The target is a Crp/Fnr family transcriptional regulator from Gammaproteobacteria. Its binding site is mostly helical, with hydrophobic side chains flanked by charged ones.

Target sequence: MFVPTPLNLPKPQRRLLRLYSGLDDGRKSTLLAFAEFLAQQQEEDAAMPGVSEPEQAQPPGDIPRPEEETVVAAMRRLTETYPMIERDALLDRATSLMMAHMLQGQPAVEVIDELEALFSQHYQVYLQKFSA

We start from a helical minibinder: SDSVKEVMKNVVEELFKIVNRPEVKKYFGKTREDIIELIKEIEKAINEGDLKLALFLIEILFKAIFEIFRLLKEEKEKEKEKSR

In silico complex, binder last:
């Protein structure tokens, strides 16, 4: 006995389909190509989870914090400092911090301090993989 | 990789048009310079071939725009309730 599957897509997926359907051909092609790129990156991560992990933890880059820095510049610096941390693990929190600055006016120094704490916290989790 | 760079540049160009819409722009009024800088950093990352950074920053920009649309929708619903 088959139960009919309802066409009840989540709100973000319904919105995506609606937007795609309304795009001209050039923009449809761009959206599809970018979606294929994202899907390919996710598949590559799943198919080759960590090419041969090193036996010892990768240290953070030695990149000093400037005296003055924008939040965006800090984000670039921190991603270079911690290349071993998966970006997807950071995305939700990094986005919230960036929006606290951009939409709610939280001072850049405070947001940068929180971003540094975020990256450092994830680096500590990364280090736990190497605990015997 | 050059074709991926071209796709990312097209995506960034479309996102730039969205952030310049009046209703979106007002949410970035105090921090519009930061949005312009974010777009410039994305373009810089693409040109340098740092596609992981470019993707990360694009996703942040996309999510910020999505949050603004959510807030705009809530304002519209609140206005409807008030006018009833």

Every structure and binding effect we discuss is computed, not measured. Mutations always belong to the binder, and each design is compared with the working design, the best so far.

## Design 1: L57I + K73D

In helix 4, L57 grazes target M75, while K73 has no lasting partner. Predicted binding is reduced. Neither replacement holds a contact, and binder E37 slips off target V72. Isoleucine's branching or the charge reversal may unsettle the helix, but we cannot separate them.

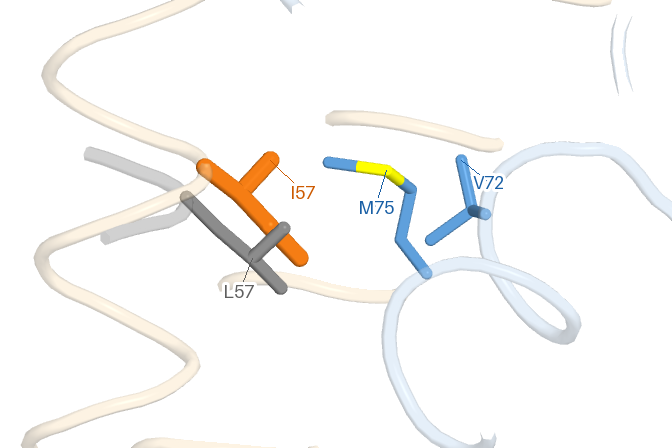
L57I beside target V72 and M75, with the old side chain gray, the new one orange and target residues blue. The close-ups each come from a single predicted structure, whose polar contacts are dashed; some don't hold up in repeat predictions, and the text doesn't count them.

## Design 2: Y27F + L55I

Y27 in helix 2 brushes target M102 and L103, and L55 in helix 4 rests on target L38. Predicted binding is essentially unchanged. F27 stays peripheral, while I55 shifts to target F37 and Q41, apparently an even trade.

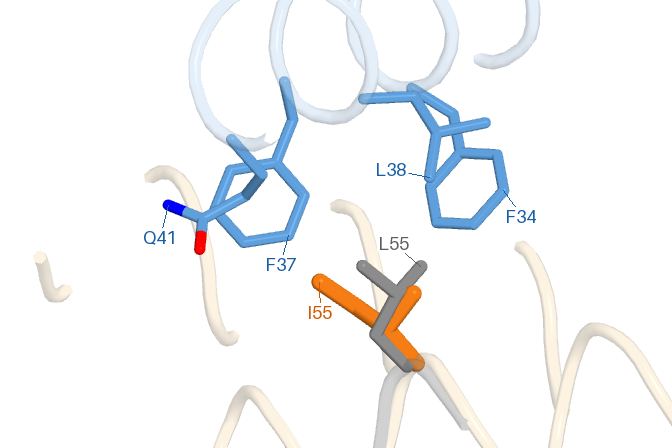
L55I with target F34, F37, L38 and Q41.

## Design 3: E59M + K63L

Both helix 4 residues touch target L91. E59 also sits near the like-charged D88, while K63 meets T95 and forms a salt bridge with D92. We see no real change in predicted binding. M59 adds target F34, and L63 keeps the packing without the bridge, so gains and losses may cancel.

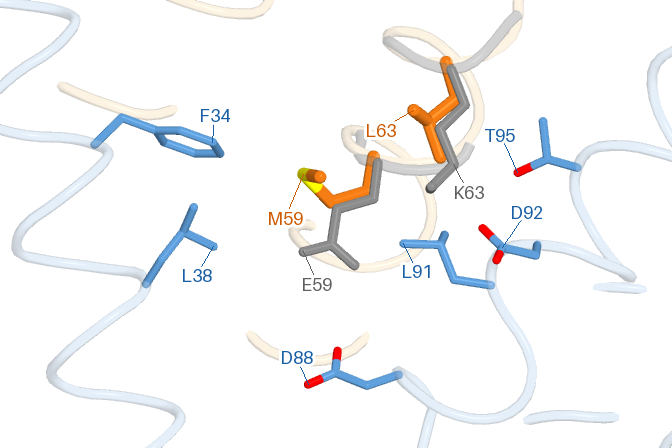
K63L and E59M with target F34, L38, D88, L91, D92 and T95.

## Design 4: E14Y + I68A

E14 in helix 1 pairs with target R27, and I68 in helix 4 leans on target L103. Predicted binding holds steady. Both replacements only skim those partners, suggesting that neither original contact is essential.

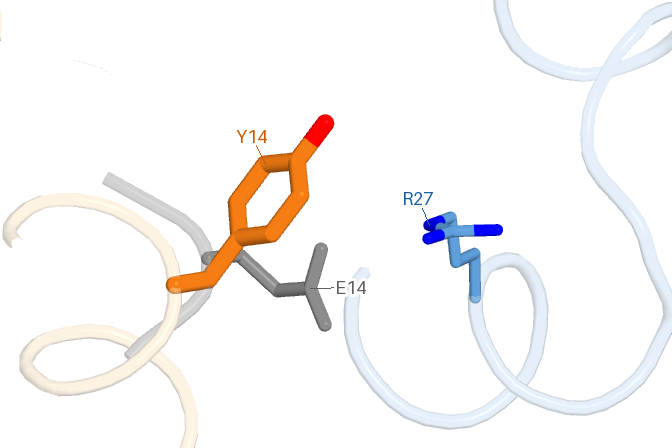
E14Y beside target R27.

## Design 5: A45F + I60S

A45 in helix 3 lightly touches target R76, while I60 in helix 4 lies against target M98. This design is expected to be a weaker binder. F45 reaches target V72 and R76, and S60 hydrogen-bonds to T95, but binder E37 loses its hold on T70 and V72. Crowding in helix 3 or lost hydrophobic bulk at 60 could be responsible.

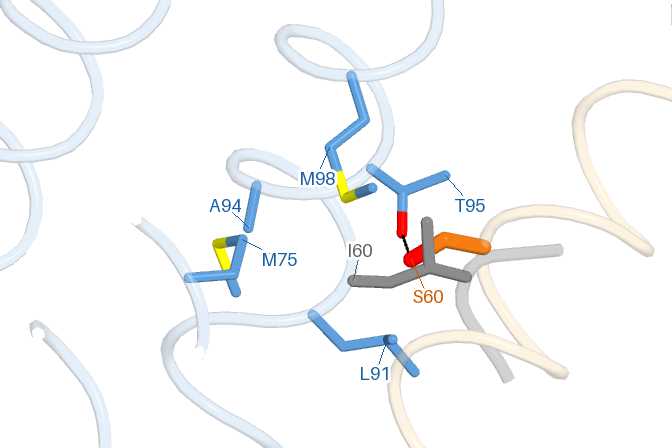
I60S among target M75, L91, A94, T95 and M98.

## Design 6: K44E + K63G

K44 in helix 3 presses against the similarly positive target R76, and K63 contacts target L91, D92 and T95. Predicted binding stays about the same. E44 gains a salt bridge with R76, while G63 gives up nearly all contact. Either these offset each other or neither matters much.

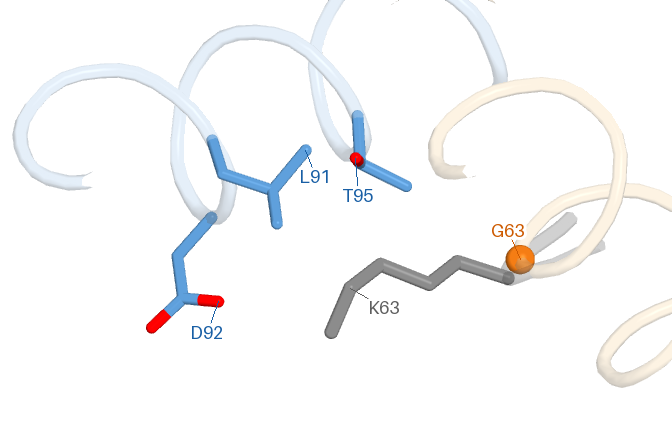
K63G with target L91, D92 and T95.

## Design 7: F28W + F56Y

F28, in a loop, touches target L103. F56 in helix 4 nestles among target M75, T79, R87, L90 and L91. Predicted binding is reduced. W28 loses its partner, and Y56 hydrogen-bonds to the R87 backbone but leaves T79 and L90. A hydroxyl may suit this largely nonpolar pocket poorly, though W28 could share the blame.

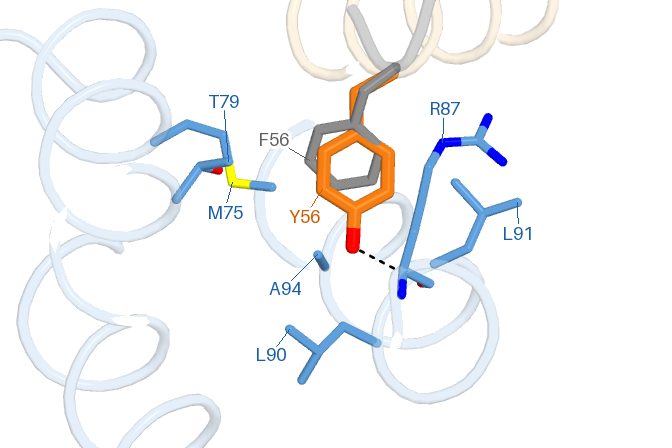
F56Y among target M75, T79, R87, L90, L91 and A94.

## Design 8: V11I + E41V

V11 in helix 1 meets target F34. E41 in helix 3 touches target V72 and forms a salt bridge with R76. Predicted binding is effectively unchanged. I11 keeps F34 and V41 keeps V72, so the bridge looks dispensable.

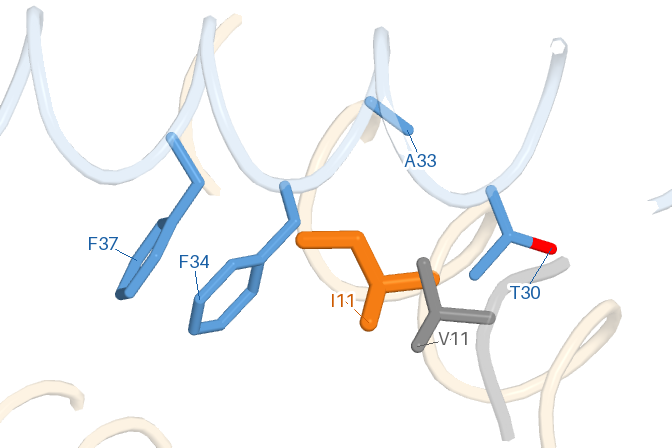
V11I near target T30, A33, F34 and F37.

## Design 9: E41V + I68L

Again we replace E41, the partner of target V72 and R76, now together with I68, which touches target L103. Predicted binding is improved, and this becomes the working design. V41 lies against both V72 and R76, and L68 retains L103. Valine may suit the nonpolar stem of arginine, but it brought no gain alongside V11I, so leucine or the combination probably matters.

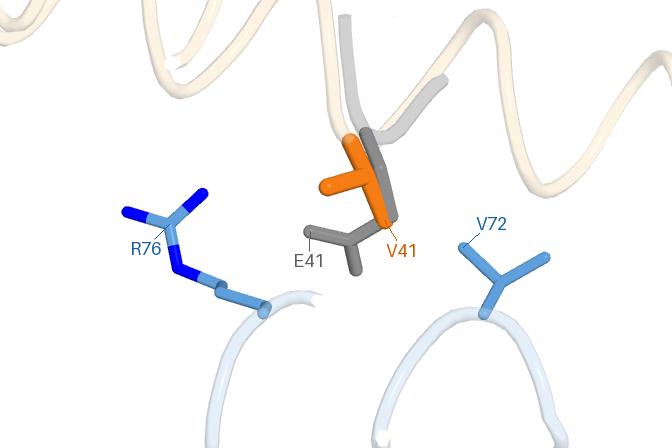
E41V with target V72 and R76.

## Design 10: F56V + L68F

F56 occupies the pocket around target M75 and L90, and L68 contacts target L103. We expect a much weaker binder. V56 retains only target R87 and L91, and F68 finds no stable partner. Valine is probably too short for the pocket, and the ring at 68 may add to the loss.

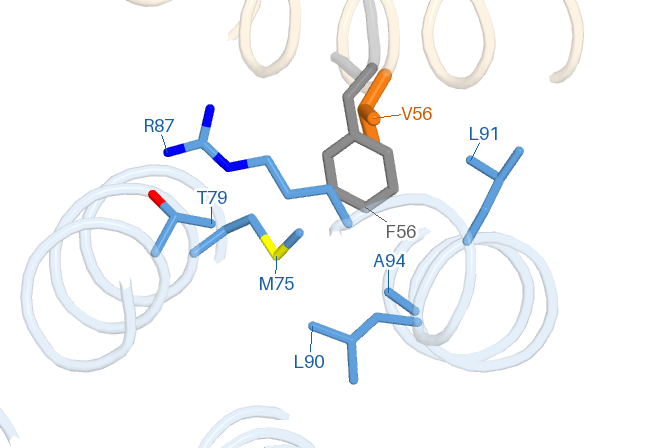
F56V among target M75, T79, R87, L90, L91 and A94.

## Design 11: E37N + L55I

E37 in helix 3 hydrogen-bonds to target T70 and lies along V72, while L55 now spans target F34, F37 and L38. Predicted binding is reduced. N37 disengages, and I55 keeps only F37. Since L55I was tolerated earlier, the shorter side chain at 37 is the likelier cause.

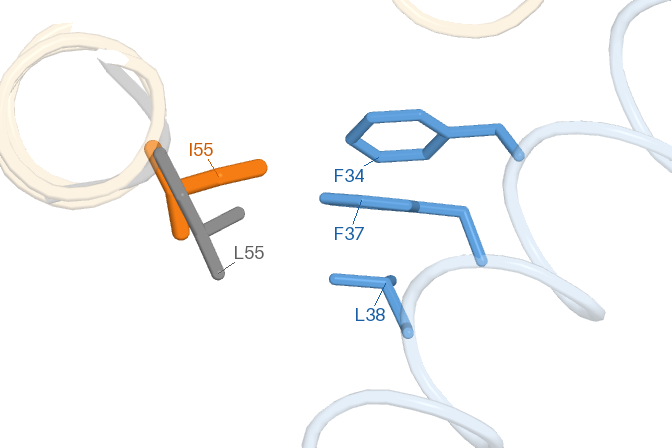
L55I with target F34, F37 and L38.

## Design 12: E14M + K52Q

Here E14 only grazes target R27, and K52 in helix 4 just reaches target Q41. The pair leaves predicted binding much as it was. M14 settles on target T30 and Q52 brushes R87, consistent with forgiving edge positions.

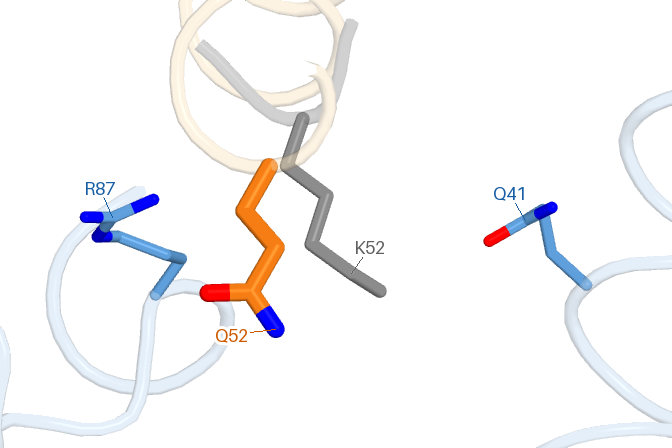
K52Q with target Q41 and R87.

## Design 13: V4I + A64L

V4 in helix 1 touches target F37, and A64 in helix 4 hardly reaches target M99, M102 and L103. The result is expected to be a stronger binder, so both mutations join the working design. I4 keeps F37, while L64 fits against M99 and M102. Filling space beside these flexible, nonpolar methionines is a plausible explanation, although I4 may contribute.

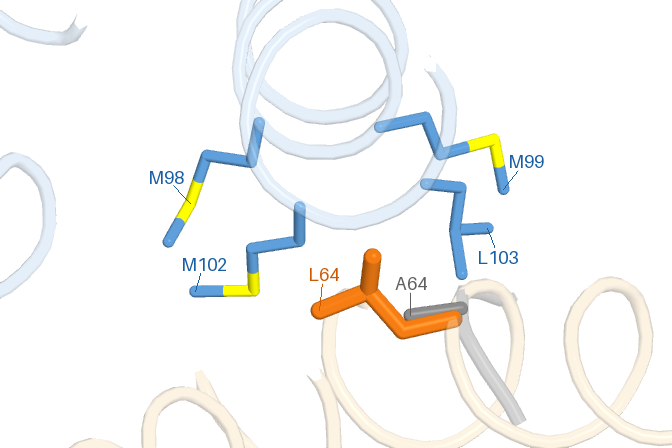
A64L with target M98, M99, M102 and L103.

## Design 14: F56R + L64M

F56 contacts target M75, R87, L90 and L91, and L64 sits against target M99 and M102. Predicted binding is reduced. M64 keeps its partners and adds M98. R56 turns toward target T79 and hydrogen-bonds to the P83 and I85 backbone, which probably fails to repay leaving the hydrophobic pocket.

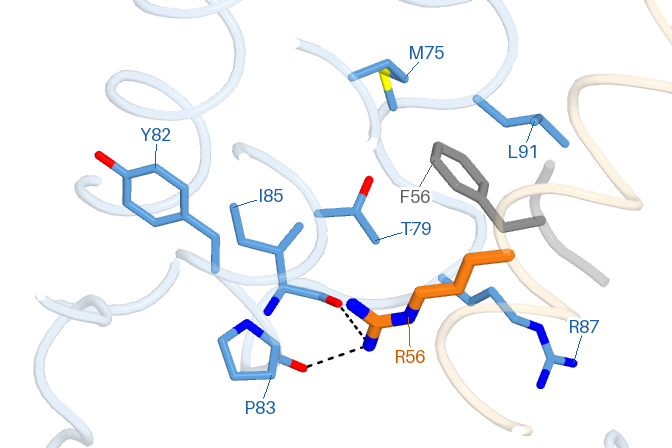
R56 of F56R with target M75, T79, Y82, P83, I85, R87 and L91.

## Design 15: F56L + L57V

F56 fills its pocket, while neighboring L57 skims target M75. This time predicted binding is sharply reduced. L56 keeps target M75 and R87 but loses L90 and L91, and V57 makes no lasting contact. Hydrophobicity alone seems insufficient at 56, though valine's branching at 57 may also hurt.

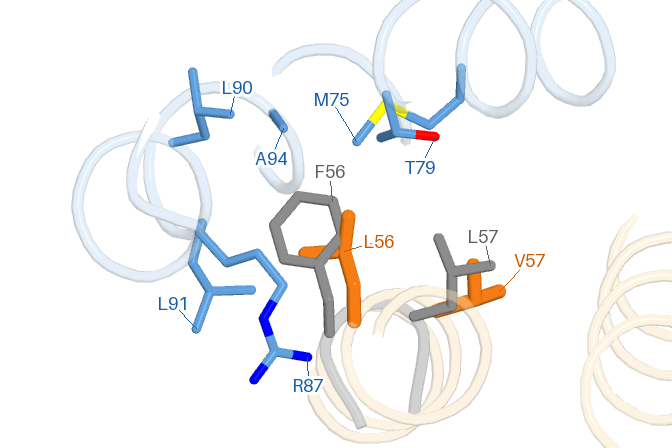
F56L and L57V with target M75, T79, R87, L90, L91 and A94.

## Design 16: K52T + L55V

K52 lightly contacts target Q41 and D45, and L55 covers target F34, F37 and L38. Predicted binding shows little change. T52 grazes target R87 and V55 holds only F37, suggesting that position 55 tolerates less bulk.

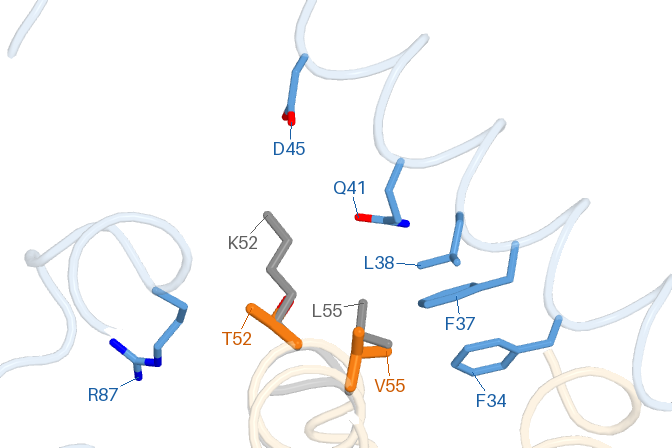
L55V and K52T with target F34, F37, L38, Q41, D45 and R87.

## Design 17: E14R + K63N

E14 forms a salt bridge with target R27, as K63 does with target D92. Predicted binding is about level. R14 lies against R27 despite their like charges, and N63 touches only target T95. These bridges appear to contribute little, perhaps because water competes for them.

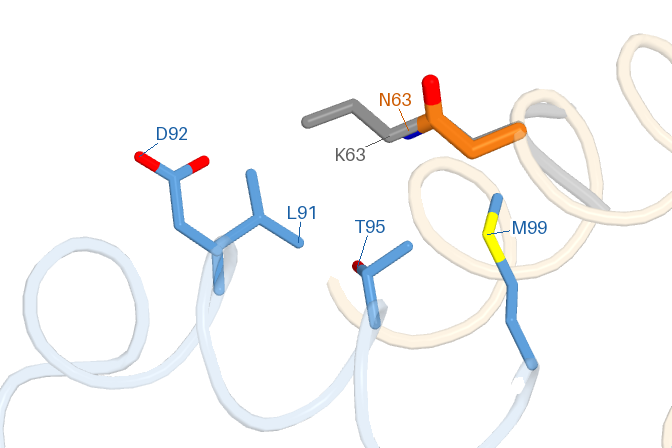
K63N with target L91, D92, T95 and M99.

## Design 18: T31L + E37D

In helix 3, T31 hydrogen-bonds to the backbone of target M102, and E37 to target T70. This design is expected to be a far weaker binder. L31 touches M102 and L103 but has no hydroxyl to offer, while D37 hardly reaches V72. Both hydrogen bonds vanish, and either loss could matter.

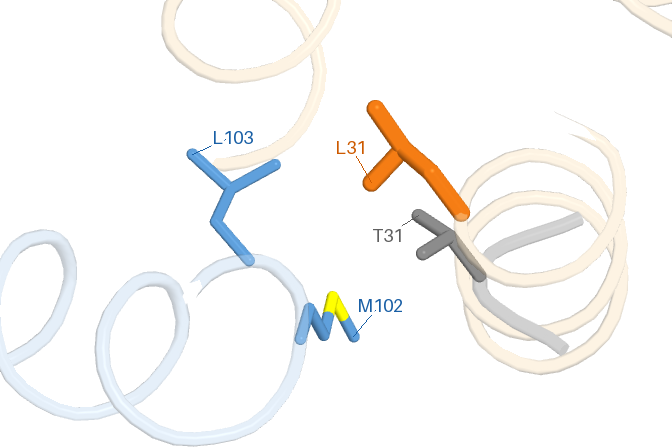
T31L with target M102 and L103.

## What this target wants

Design 13 is the best overall, carrying V4I + E41V + A64L + I68L. Its interface is confidently modelled, and its predicted binding is greatly improved over the start.

Final sequence: SDSIKEVMKNVVEELFKIVNRPEVKKYFGKTREDIIELIKVIEKAINEGDLKLALFLIEILFKLIFELFRLLKEEKEKEKEKSR

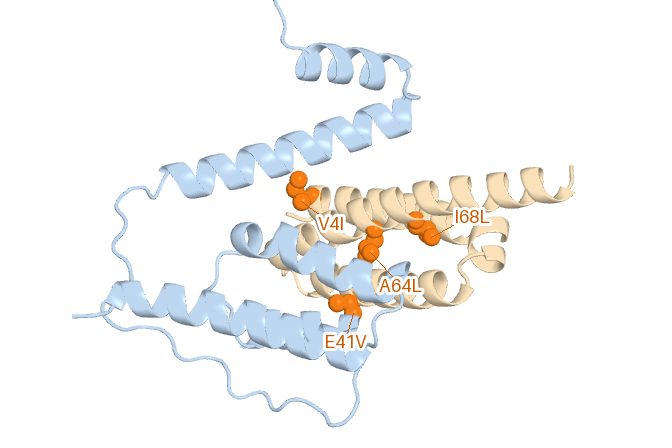
The final complex, with the target pale blue, the binder pale orange and side chains that differ from the start as orange spheres.

Mutations always came in pairs, so individual preferences remain inferences. The predictions favor an interface built on helix 4, with phenylalanine at 56 among target M75, R87, L90 and L91. They favor aliphatic side chains around it: I60 against target M98, L64 against M99 and M102, and L68 against L103. Farther out, binder I4 suits target F37, and binder V41 suits target V72 and R76.

Among polar contacts, they favor keeping binder T31 for the M102 backbone and a full-length glutamate at 37 for target T70. Binder positions 14, 44, 52 and 63 appear flexible about charge, and 55 accepts smaller aliphatic residues. The models argue against smaller or more polar residues at 56, shorter ones at 37, and probably branching next to the backbone at 57.